# Nanobody replacements against a bacterial limonene-1,2-epoxide hydrolase domain protein

Target, a limonene-1,2-epoxide hydrolase domain-containing protein: MAEPVEDPETIIREFCASWPERSVDRFLDFFTEDAVYHNMPLEPVTGKNGIREVLNLFLPAQEIEAEVVHLAARGNLVFTERIDRFRFGDKRVALPCAGVFEIRDGKIAAWRDYFDLATWQRQTA

Starting nanobody (VHH): EVQLVESGGGLVQAGGSLRLSCVASGITDDFYIMAWYRQPPGNERDWVATIFNDVTNYADSVKGRFTVSRDNAKNTLYLQMNSLEPEDTATYYCWDLLHSIWGQGTLVTVSS

Modelled complex:
């Protein structure tokens, strides 16, 4: 008998809660092999190798947190409003972000994050 | 049109040092997201270091030995490699994530 598939909201709450572990392999376990990750100000990446390249920009931070402000799920879609928080030495980033997740077979098949890149630029200057 | 050209590779003995350069042309902004990657012979491409504006991060295998830096006046990204080991032998690539561009690579060979 197959294991029950967690609902999409639970999957995304667990994904966000995992950010402080700062584990690339743990993050990648949430994704399908062909997943598309798109930080909207940048180009999209496809597949776990492409996702790993983008994650190397952020996961080396000394502290990482996804503060989920609001979350709504409809079918396989999960919409989040978050504040993504990072610490790089003495610099702290608090980045407001809206994210859309598409879930397939209990994994993230698409992740689109909408945010203002200039806010990141100012906070890391 | 943005282009990246790596240089500074070569043959060096174990324990030696080498500095790689990645000259970017066609870039007009003050914000940058750039990285160094390397591909050992017959192996997959590996992440080495990232510079994200003024924040730097390194792979565990090179931490303490390699330093990334950027000279904005010259639009040049540097990788200073110290205490080189034969396992550092690879083609080194720079990557500009913001403009989605890779350089053509520069070969580093570390002999025992």
């Amino acid at each position: 008998m197959a294991e029950p598939v967690e609902d999409p909201e639970t999957i995304i709450r667990e994904f966000c809660a995992s950010w402080p572990e700062r584990s690339v392999d743990r993050f990648l376990d949430f994704f399908t092999e062909d997943a598309v990750y798109h930080n909207m100000p940048l180009e999209p990446v496809t597949g776990k190798n492409g996702i790993r390249e983008v994650l190397n920009l952020f996961l080396p931070a000394q502290e990482i947190e996804a503060e989920v402000v609001h979350l709504a799920a409809r079918g396989n879609l999960v919409f989040t409003e978050r504040i993504d928080r990072f610490r790089f030495g003495d610099k702290r980033v608090a980045l407001p972000c809206a994210g859309v997740f598409e879930i397939r077979d209990g994994k993230i098949a698409a992740w689109r994050d909408y945010f203002d890149l200039a806010t990141w630029q100012r906070q890391t200057a | 049109e943005v282009q990246l050209v790596e240089s500074g590779g070569g043959l060096v003995q174990a324990g030696g040092s080498l500095r790689l350069s990645c000259v970017a042309s066609g870039i007009t902004d003050d914000f940058y997201i750039m990285a160094w990657y390397r591909q050992p012979p017959g192996n997959e491409r590996d992440w080495v270091a990232t510079i994200f504006n003024d924040v730097t991060n390194y792979a565990d295998s090179v931490k303490g030995r390699f330093t990334v830096s950027r000279d904005n006046a010259k639009n040049t990204l540097y990788l200073q490699m110290n205490s080189l080991e034969p396992e550092d032998t690879a083609t080194y690539y720079c990557w500009d994530l913001l403009h989605s561009i890779w350089g053509q690579g520069t070969l580093v060979t570390v002999s025992s």

The site on the target includes a loop from L42 to V45, a helical stretch from R52 to L57 with P60 just beyond, strand residues F88 and K91, and a helix carrying L117, W120, Q121 and T124. Numbering is sequential along each chain and follows no antibody scheme.

Nothing here is measured: structures and binding effects are all computational predictions. Each candidate is built on and compared with the baseline, the best design so far. Replacements are always in the binder.

## The surface around target L57

Binder L97, in CDR3, lies against target L42 and L57. In the model, does L97->K tighten or loosen the complex?

Result: It loosens the modelled complex greatly and is dropped. No reliable pose emerges. Lysine probably brings a charge between hydrophobic side chains that cannot compensate for its lost water.

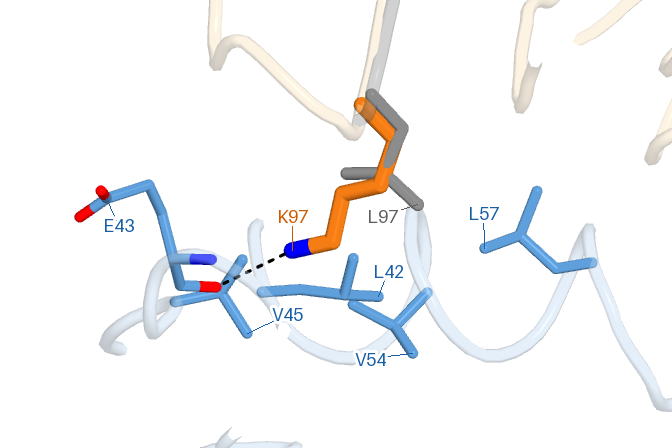
L97->K near target L42, V54 and L57, with the old side chain gray, the new one orange and target residues blue. Only one of the repeated predictions is pictured each time, with dashes for its possible hydrogen bonds; the description keeps to bonds found in a majority of the models.

Binder I33 touches target L57, and binder N53 hydrogen-bonds to target T124 and the Q121 and T124 backbone. Binder D54 grazes target K91, T124 and A125, while binder S100 meets target E43. How does I33->Y/N53->Y/D54->Q/S100->K affect predicted binding strength?

Result: Predicted strength decreases, and the baseline stays. The pose is uncertain. Losing the asparagine's hydrogen bonds may matter, but no single replacement can be blamed.

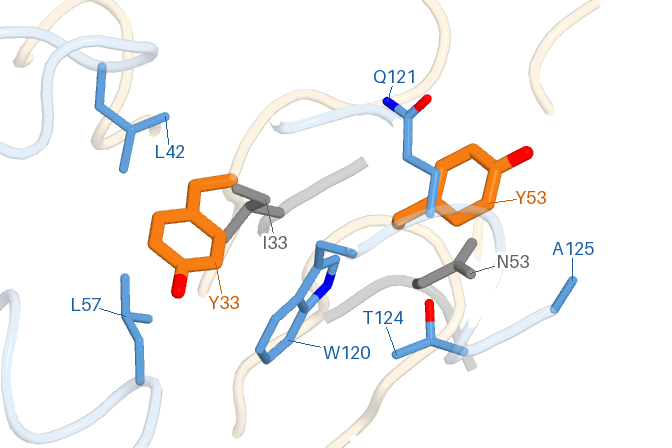
N53->Y and I33->Y near target L57, W120, Q121 and T124.

Binder D30 brushes target Q121, and binder F52, N57 and S100 rest on target W120, P60 and E43, respectively. What does D30->F/F52->Y/N57->H/S100->Y do to the strength of the modelled complex?

Result: It weakens it sharply in the model and is set aside. The binder has no dependable placement. Several larger side chains may crowd the interface, though their effects cannot be separated.

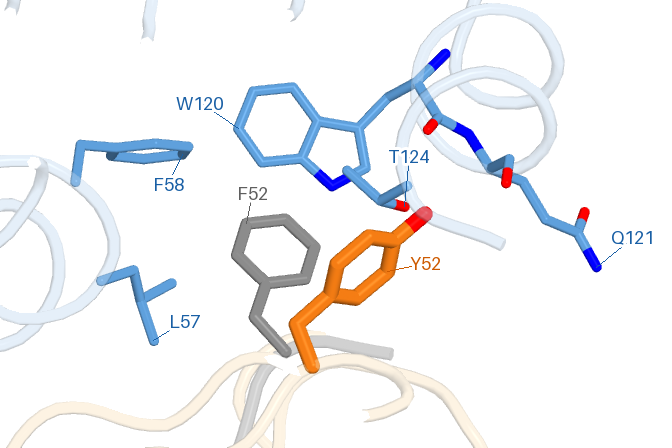
F52->Y laid onto the earlier design's pose, near target L57, F58 and W120.

Binder I33 sits against target L57, and binder W95 against target E53. Is the computed complex tighter or looser with I33->M/W95->R?

Result: The computed complex is much looser, so neither replacement stays. Arginine could in principle pair with the glutamate, but no trustworthy pose supports that. The tryptophan's broad packing surface may be worth more, although the methionine could also be responsible.

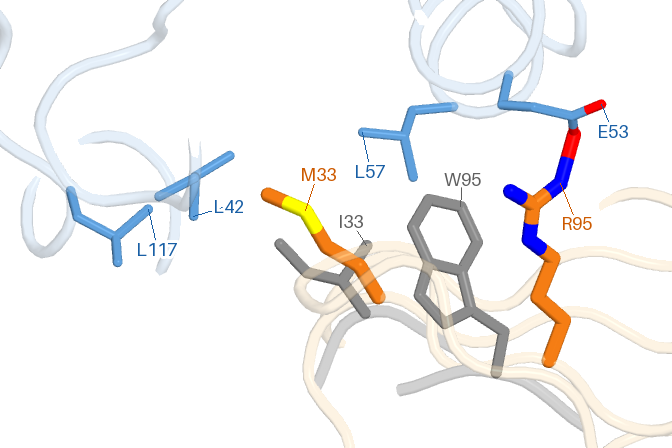
I33->M and W95->R near target L42, E53 and L57.

Binder I33 and T50 both contact target L57. What is the impact of I33->E/T50->D on expected binding strength?

Result: Expected strength falls steeply, and the pair is discarded. The model cannot settle on a pose. Carboxylates are costly to bury against a leucine, which is a plausible cause.

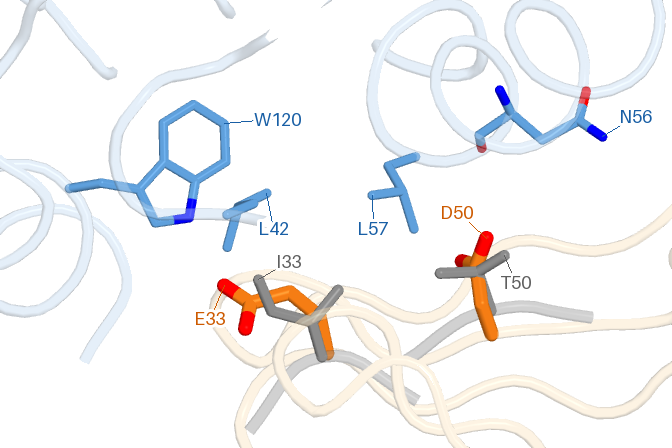
T50->D and I33->E laid onto the earlier design's pose, near target N56 and L57.

## Polar positions in CDR2 and CDR3

Binder S100 lies beside target E43. What does S100->E do to the modelled complex?

Result: It weakens the predicted complex, and serine stays. No convincing pose is found. Repulsion between neighboring glutamates may contribute, as may the longer side chain.

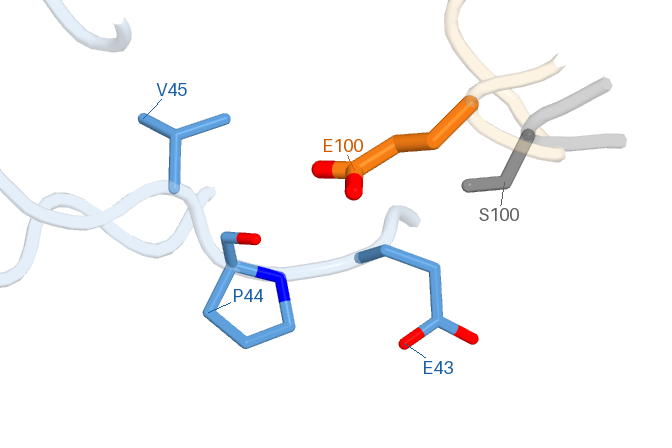
S100->E beside target E43, P44 and V45.

Binder N57 rests on target P60. Does N57->K tighten or loosen the computed complex?

Result: It loosens the computed complex and is not kept. With the pose unresolved, the cause is unclear, though a proline offers lysine no opposite charge.

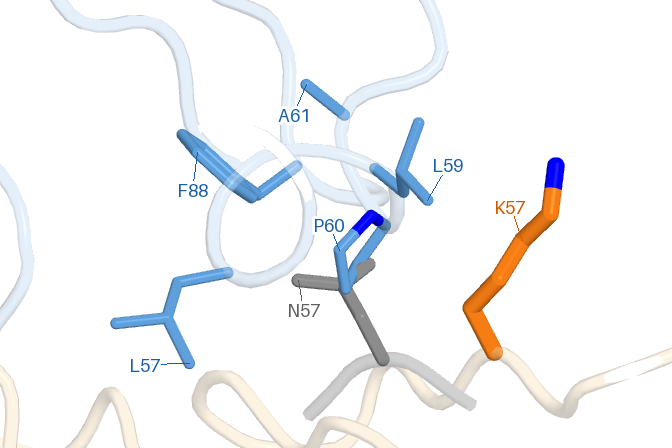
N57->K near target L57, P60 and F88.

Binder N53 hydrogen-bonds to target T124 and to the backbone at Q121 and T124. How does N53->D change predicted binding strength?

Result: Predicted strength drops greatly, so asparagine remains. There is no reliable pose. Aspartate has nearly the same shape but cannot donate a side-chain hydrogen bond, and its charge is probably unwelcome among the exposed carbonyls at the end of a helix.

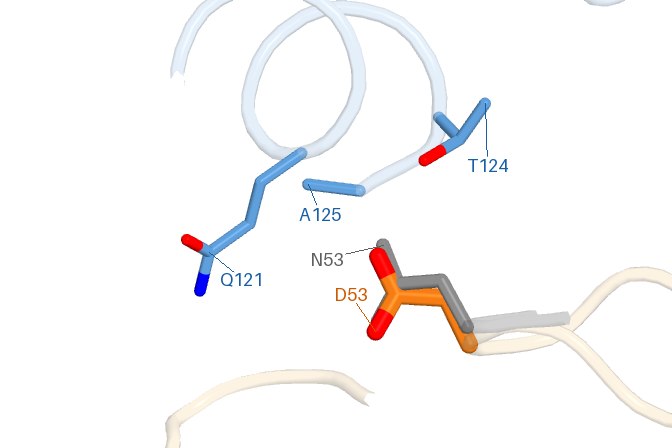
N53->D laid onto the earlier design's pose, near target Q121, T124 and A125.

Binder T50 contacts target L57, and binder S100 contacts target E43. Binder D54 skims target K91, T124 and A125, and binder L98 skims target L42 and L117. What does T50->Q/D54->F/L98->I/S100->W do to the complex's computed strength?

Result: It weakens the computed complex severely, and the starting design remains the baseline. Placement is uncertain. Added bulk is a possible reason, but it cannot be traced to one position.

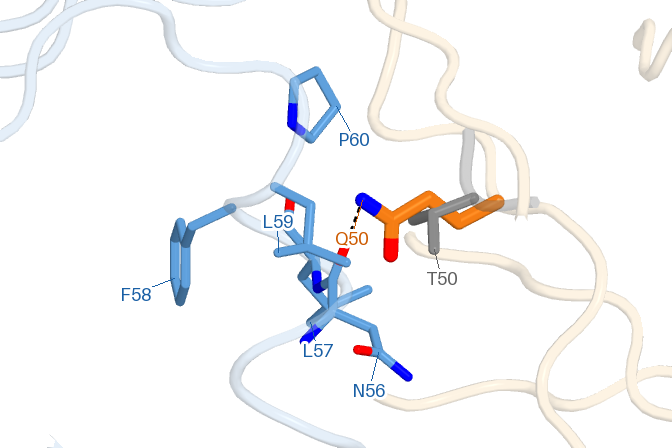
T50->Q near target N56, L57 and P60.

## Around target F88 and W120

Binder F52, in CDR2, lies against target W120. In the model, does F52->M tighten or loosen the complex?

Result: It tightens the modelled complex and becomes the baseline. Binder M52 now contacts target F88. Methionine is still hydrophobic but can bend, so it may fit between the target's aromatic residues better than a rigid ring does.

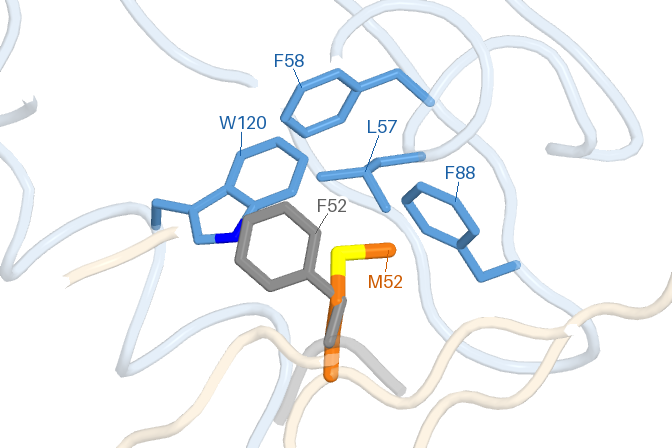
F52->M among target L57, F58, F88 and W120.

Binder F31, in CDR1, touches target W120 and Q121. What impact does F31->Y have on predicted binding strength?

Result: Predicted strength increases, and the tyrosine is carried forward. It stays against target Q121 and hydrogen-bonds to target W120 and T124, while binder M52 gains contact with W120. The hydroxyl probably helps by finding polar partners while the ring goes on packing.

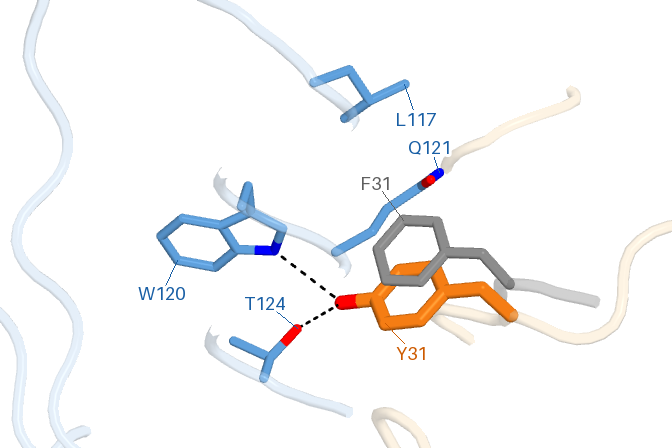
F31->Y near target L117, W120, Q121 and T124.

Binder Y31 now hydrogen-bonds to target W120 and T124 and leans on Q121. What does Y31->L do to the strength of the modelled complex?

Result: It weakens it in the model, so tyrosine stays. Leucine makes no lasting target contact, apparently lacking the reach as well as the hydroxyl. Binder Y32 and N53 pick up contacts with the same helix, but these do not compensate.

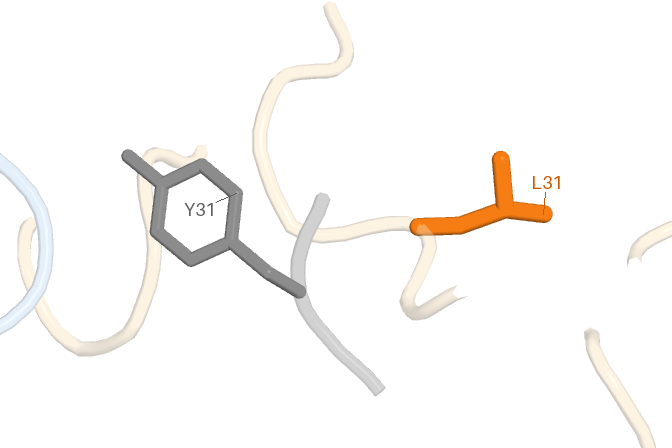
Y31->L, with the old binder laid onto the new pose and no target residues drawn.

## The loops bordering the site

Binder S100 still meets target E43. Does S100->R make the computed complex tighter or looser?

Result: It makes the computed complex far looser and is dropped. Arginine hydrogen-bonds to the backbone of target E43 without forming a salt bridge, and binder Y31 loses its hold on target W120, Q121 and T124. The long side chain may shift the whole binder. Since glutamate also fares poorly here, simple charge matching does not explain this position.

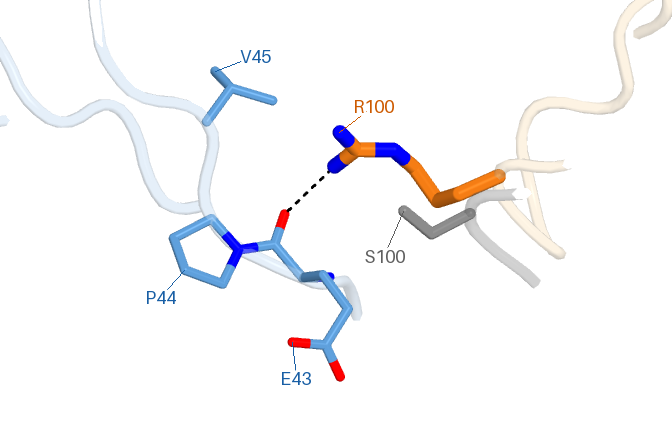
S100->R beside target E43, P44 and V45.

Binder V55 touches target F88 and K91, while binder T56 has no persistent target contact. How does V55->I/T56->L affect expected binding strength?

Result: Expected strength increases, and both replacements join the baseline. Binder I55 keeps the valine's contacts and also reaches target T124, while binder L56 stays clear of the target. Isoleucine's extra carbon may fill a gap, but the pair is only tested together.

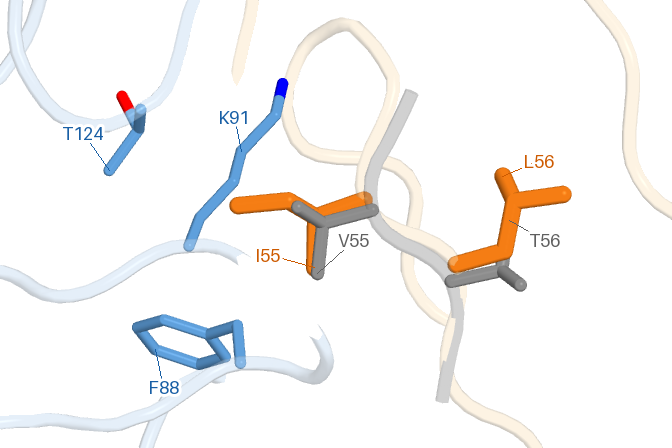
V55->I and T56->L near target F88, K91 and T124.

Binder I33 only grazes target L57 and W120 in this baseline. What does I33->H do to the modelled complex?

Result: It weakens the predicted complex and is not kept. Histidine hydrogen-bonds to target W120, and binder N53 and L98 gain contacts. However, binder Y31 loses its bonds to target W120 and T124, and binder L97 leaves target F58. The polar ring may disturb the nearby packing more than its new bond repays.

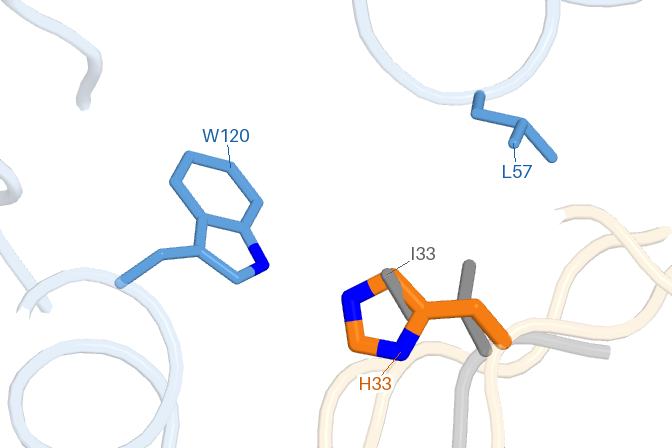
I33->H near target L57 and W120.

Binder N57 continues to rest on target P60. On the current baseline, does N57->K tighten or loosen the modelled complex?

Result: It loosens the modelled complex again, and asparagine stays. This time lysine touches target P60 and hydrogen-bonds to its backbone, and binder R45 forms a salt bridge with target E53. These added contacts do not explain the loss.

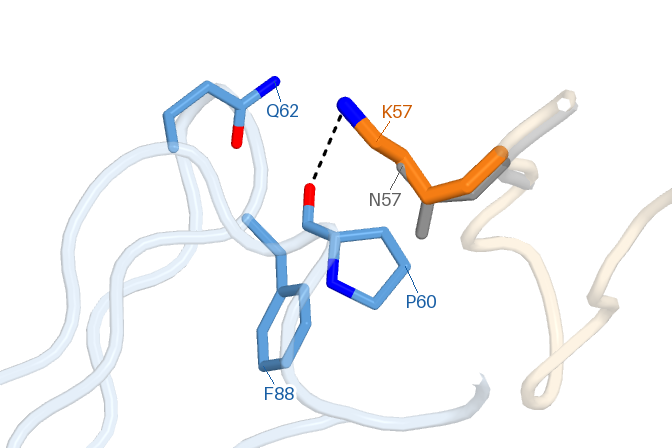
N57->K near target P60, Q62 and F88.

## Backbone and side-chain contacts of CDR2 and CDR3

Binder D54 brushes target K91, and binder L98 brushes target L42, L117 and Q121. Binder H99 has no stable contact, and binder S100 meets target E43. What is the impact of D54->G/L98->V/H99->Y/S100->N on predicted binding strength?

Result: Predicted strength increases, and all four are carried forward. Binder G54 and V98 form backbone-to-backbone hydrogen bonds with target T124 and E43, respectively, and V98 lies against target L42. Binder N100 bonds to the target P44 backbone, while binder Y99 just reaches E43.

Elsewhere, binder N53 bonds to target T124, and binder Y31 gives up its hydrogen bonds but gains contact with target L117. Both loops may be seating closer to the target's backbone, though no one replacement can take the credit.

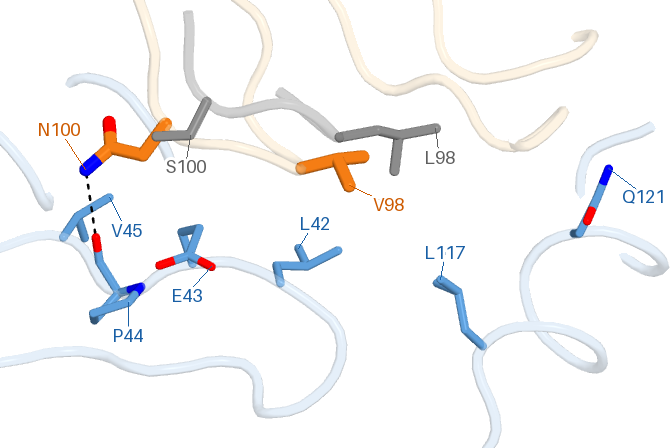
L98->V and S100->N near target L42, E43, P44 and L117.

Binder L97 lies against target L42, V54 and L57. What does L97->A do to the complex's computed strength?

Result: It strengthens the computed complex and becomes the baseline. Alanine only lightly touches target L42, E43 and L57, but binder I33 now packs against L42 and L57. The smaller residue seems to make room for its neighbor. Together with the lysine outcome, this suggests a position that prefers nonpolar character but needs little bulk.

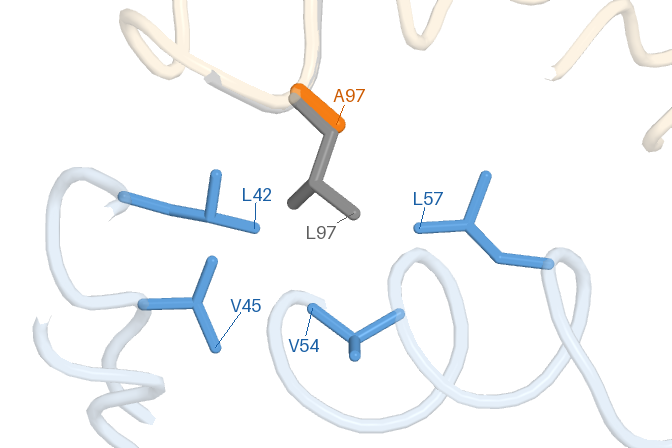
L97->A among target L42, V45, V54 and L57.

Binder G54 shares a backbone hydrogen bond with target T124, and binder I55 touches target F88, K91 and T124. In the model, does G54->D/I55->V tighten or loosen the complex?

Result: Neither; the modelled complex is about as strong as before, and the baseline stands. Binder D54 keeps the backbone bond and touches target A125, while binder V55 retains the isoleucine's partners. Binder D30 and N53 gain contacts with target Q121, and binder I33 loses target L42. Glycine and isoleucine therefore seem dispensable here, at least when exchanged together.

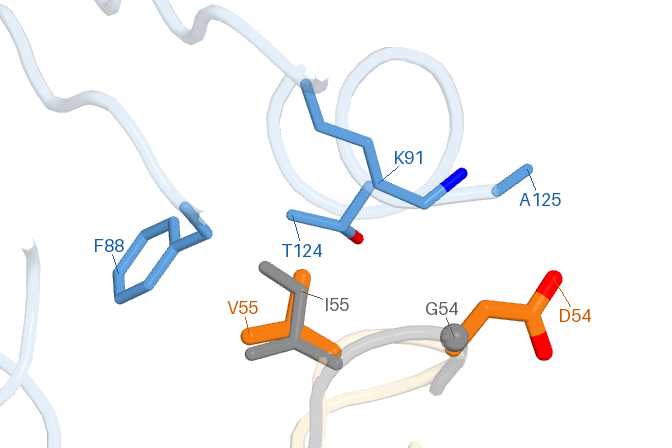
I55->V and G54->D near target F88, K91, T124 and A125.

## The whole interface

The best design carries F31->Y/F52->M/D54->G/V55->I/T56->L/L97->A/L98->V/H99->Y/S100->N. It is predicted to bind far more strongly than the start, with a confidently modelled interface.

Final nanobody: EVQLVESGGGLVQAGGSLRLSCVASGITDDYYIMAWYRQPPGNERDWVATIMNGILNYADSVKGRFTVSRDNAKNTLYLQMNSLEPEDTATYYCWDAVYNIWGQGTLVTVSS

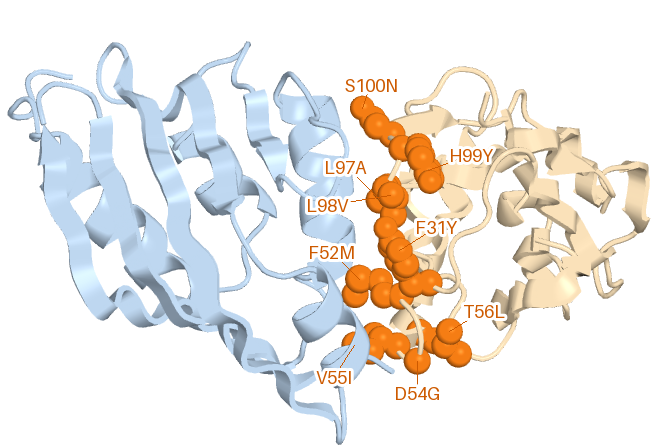
The final complex, with the target pale blue, the binder pale orange and side chains that differ from the start as orange spheres.

The predictions favor a nonpolar center over target L42, L57, F88 and W120, supplied by binder I33, a flexible M52 and V98, with a small A97 leaving room. Binder W95 covers target E53, V54 and L57. Framework residues Y37, W47 and W102 extend the contact across target E53, N56 and P60, though they are never varied.

Along the target helix from L117 to T124, the models favor tyrosine at binder position 31 and a neutral hydrogen-bond donor, asparagine, at 53. A branched aliphatic residue at 55 meets target F88 and K91. Backbone bonds from binder positions 54 and 98, with neutral asparagines at 57 and 100, complete the rim.

The predictions disfavor lysine at binder positions 57 and 97, aspartate at 53, histidine at 33, leucine at 31, long charged residues at 100, and paired acids facing target L57. An added hydrogen bond or salt bridge does not guarantee a predicted gain, so each replacement should also be judged by what happens to the contacts around it.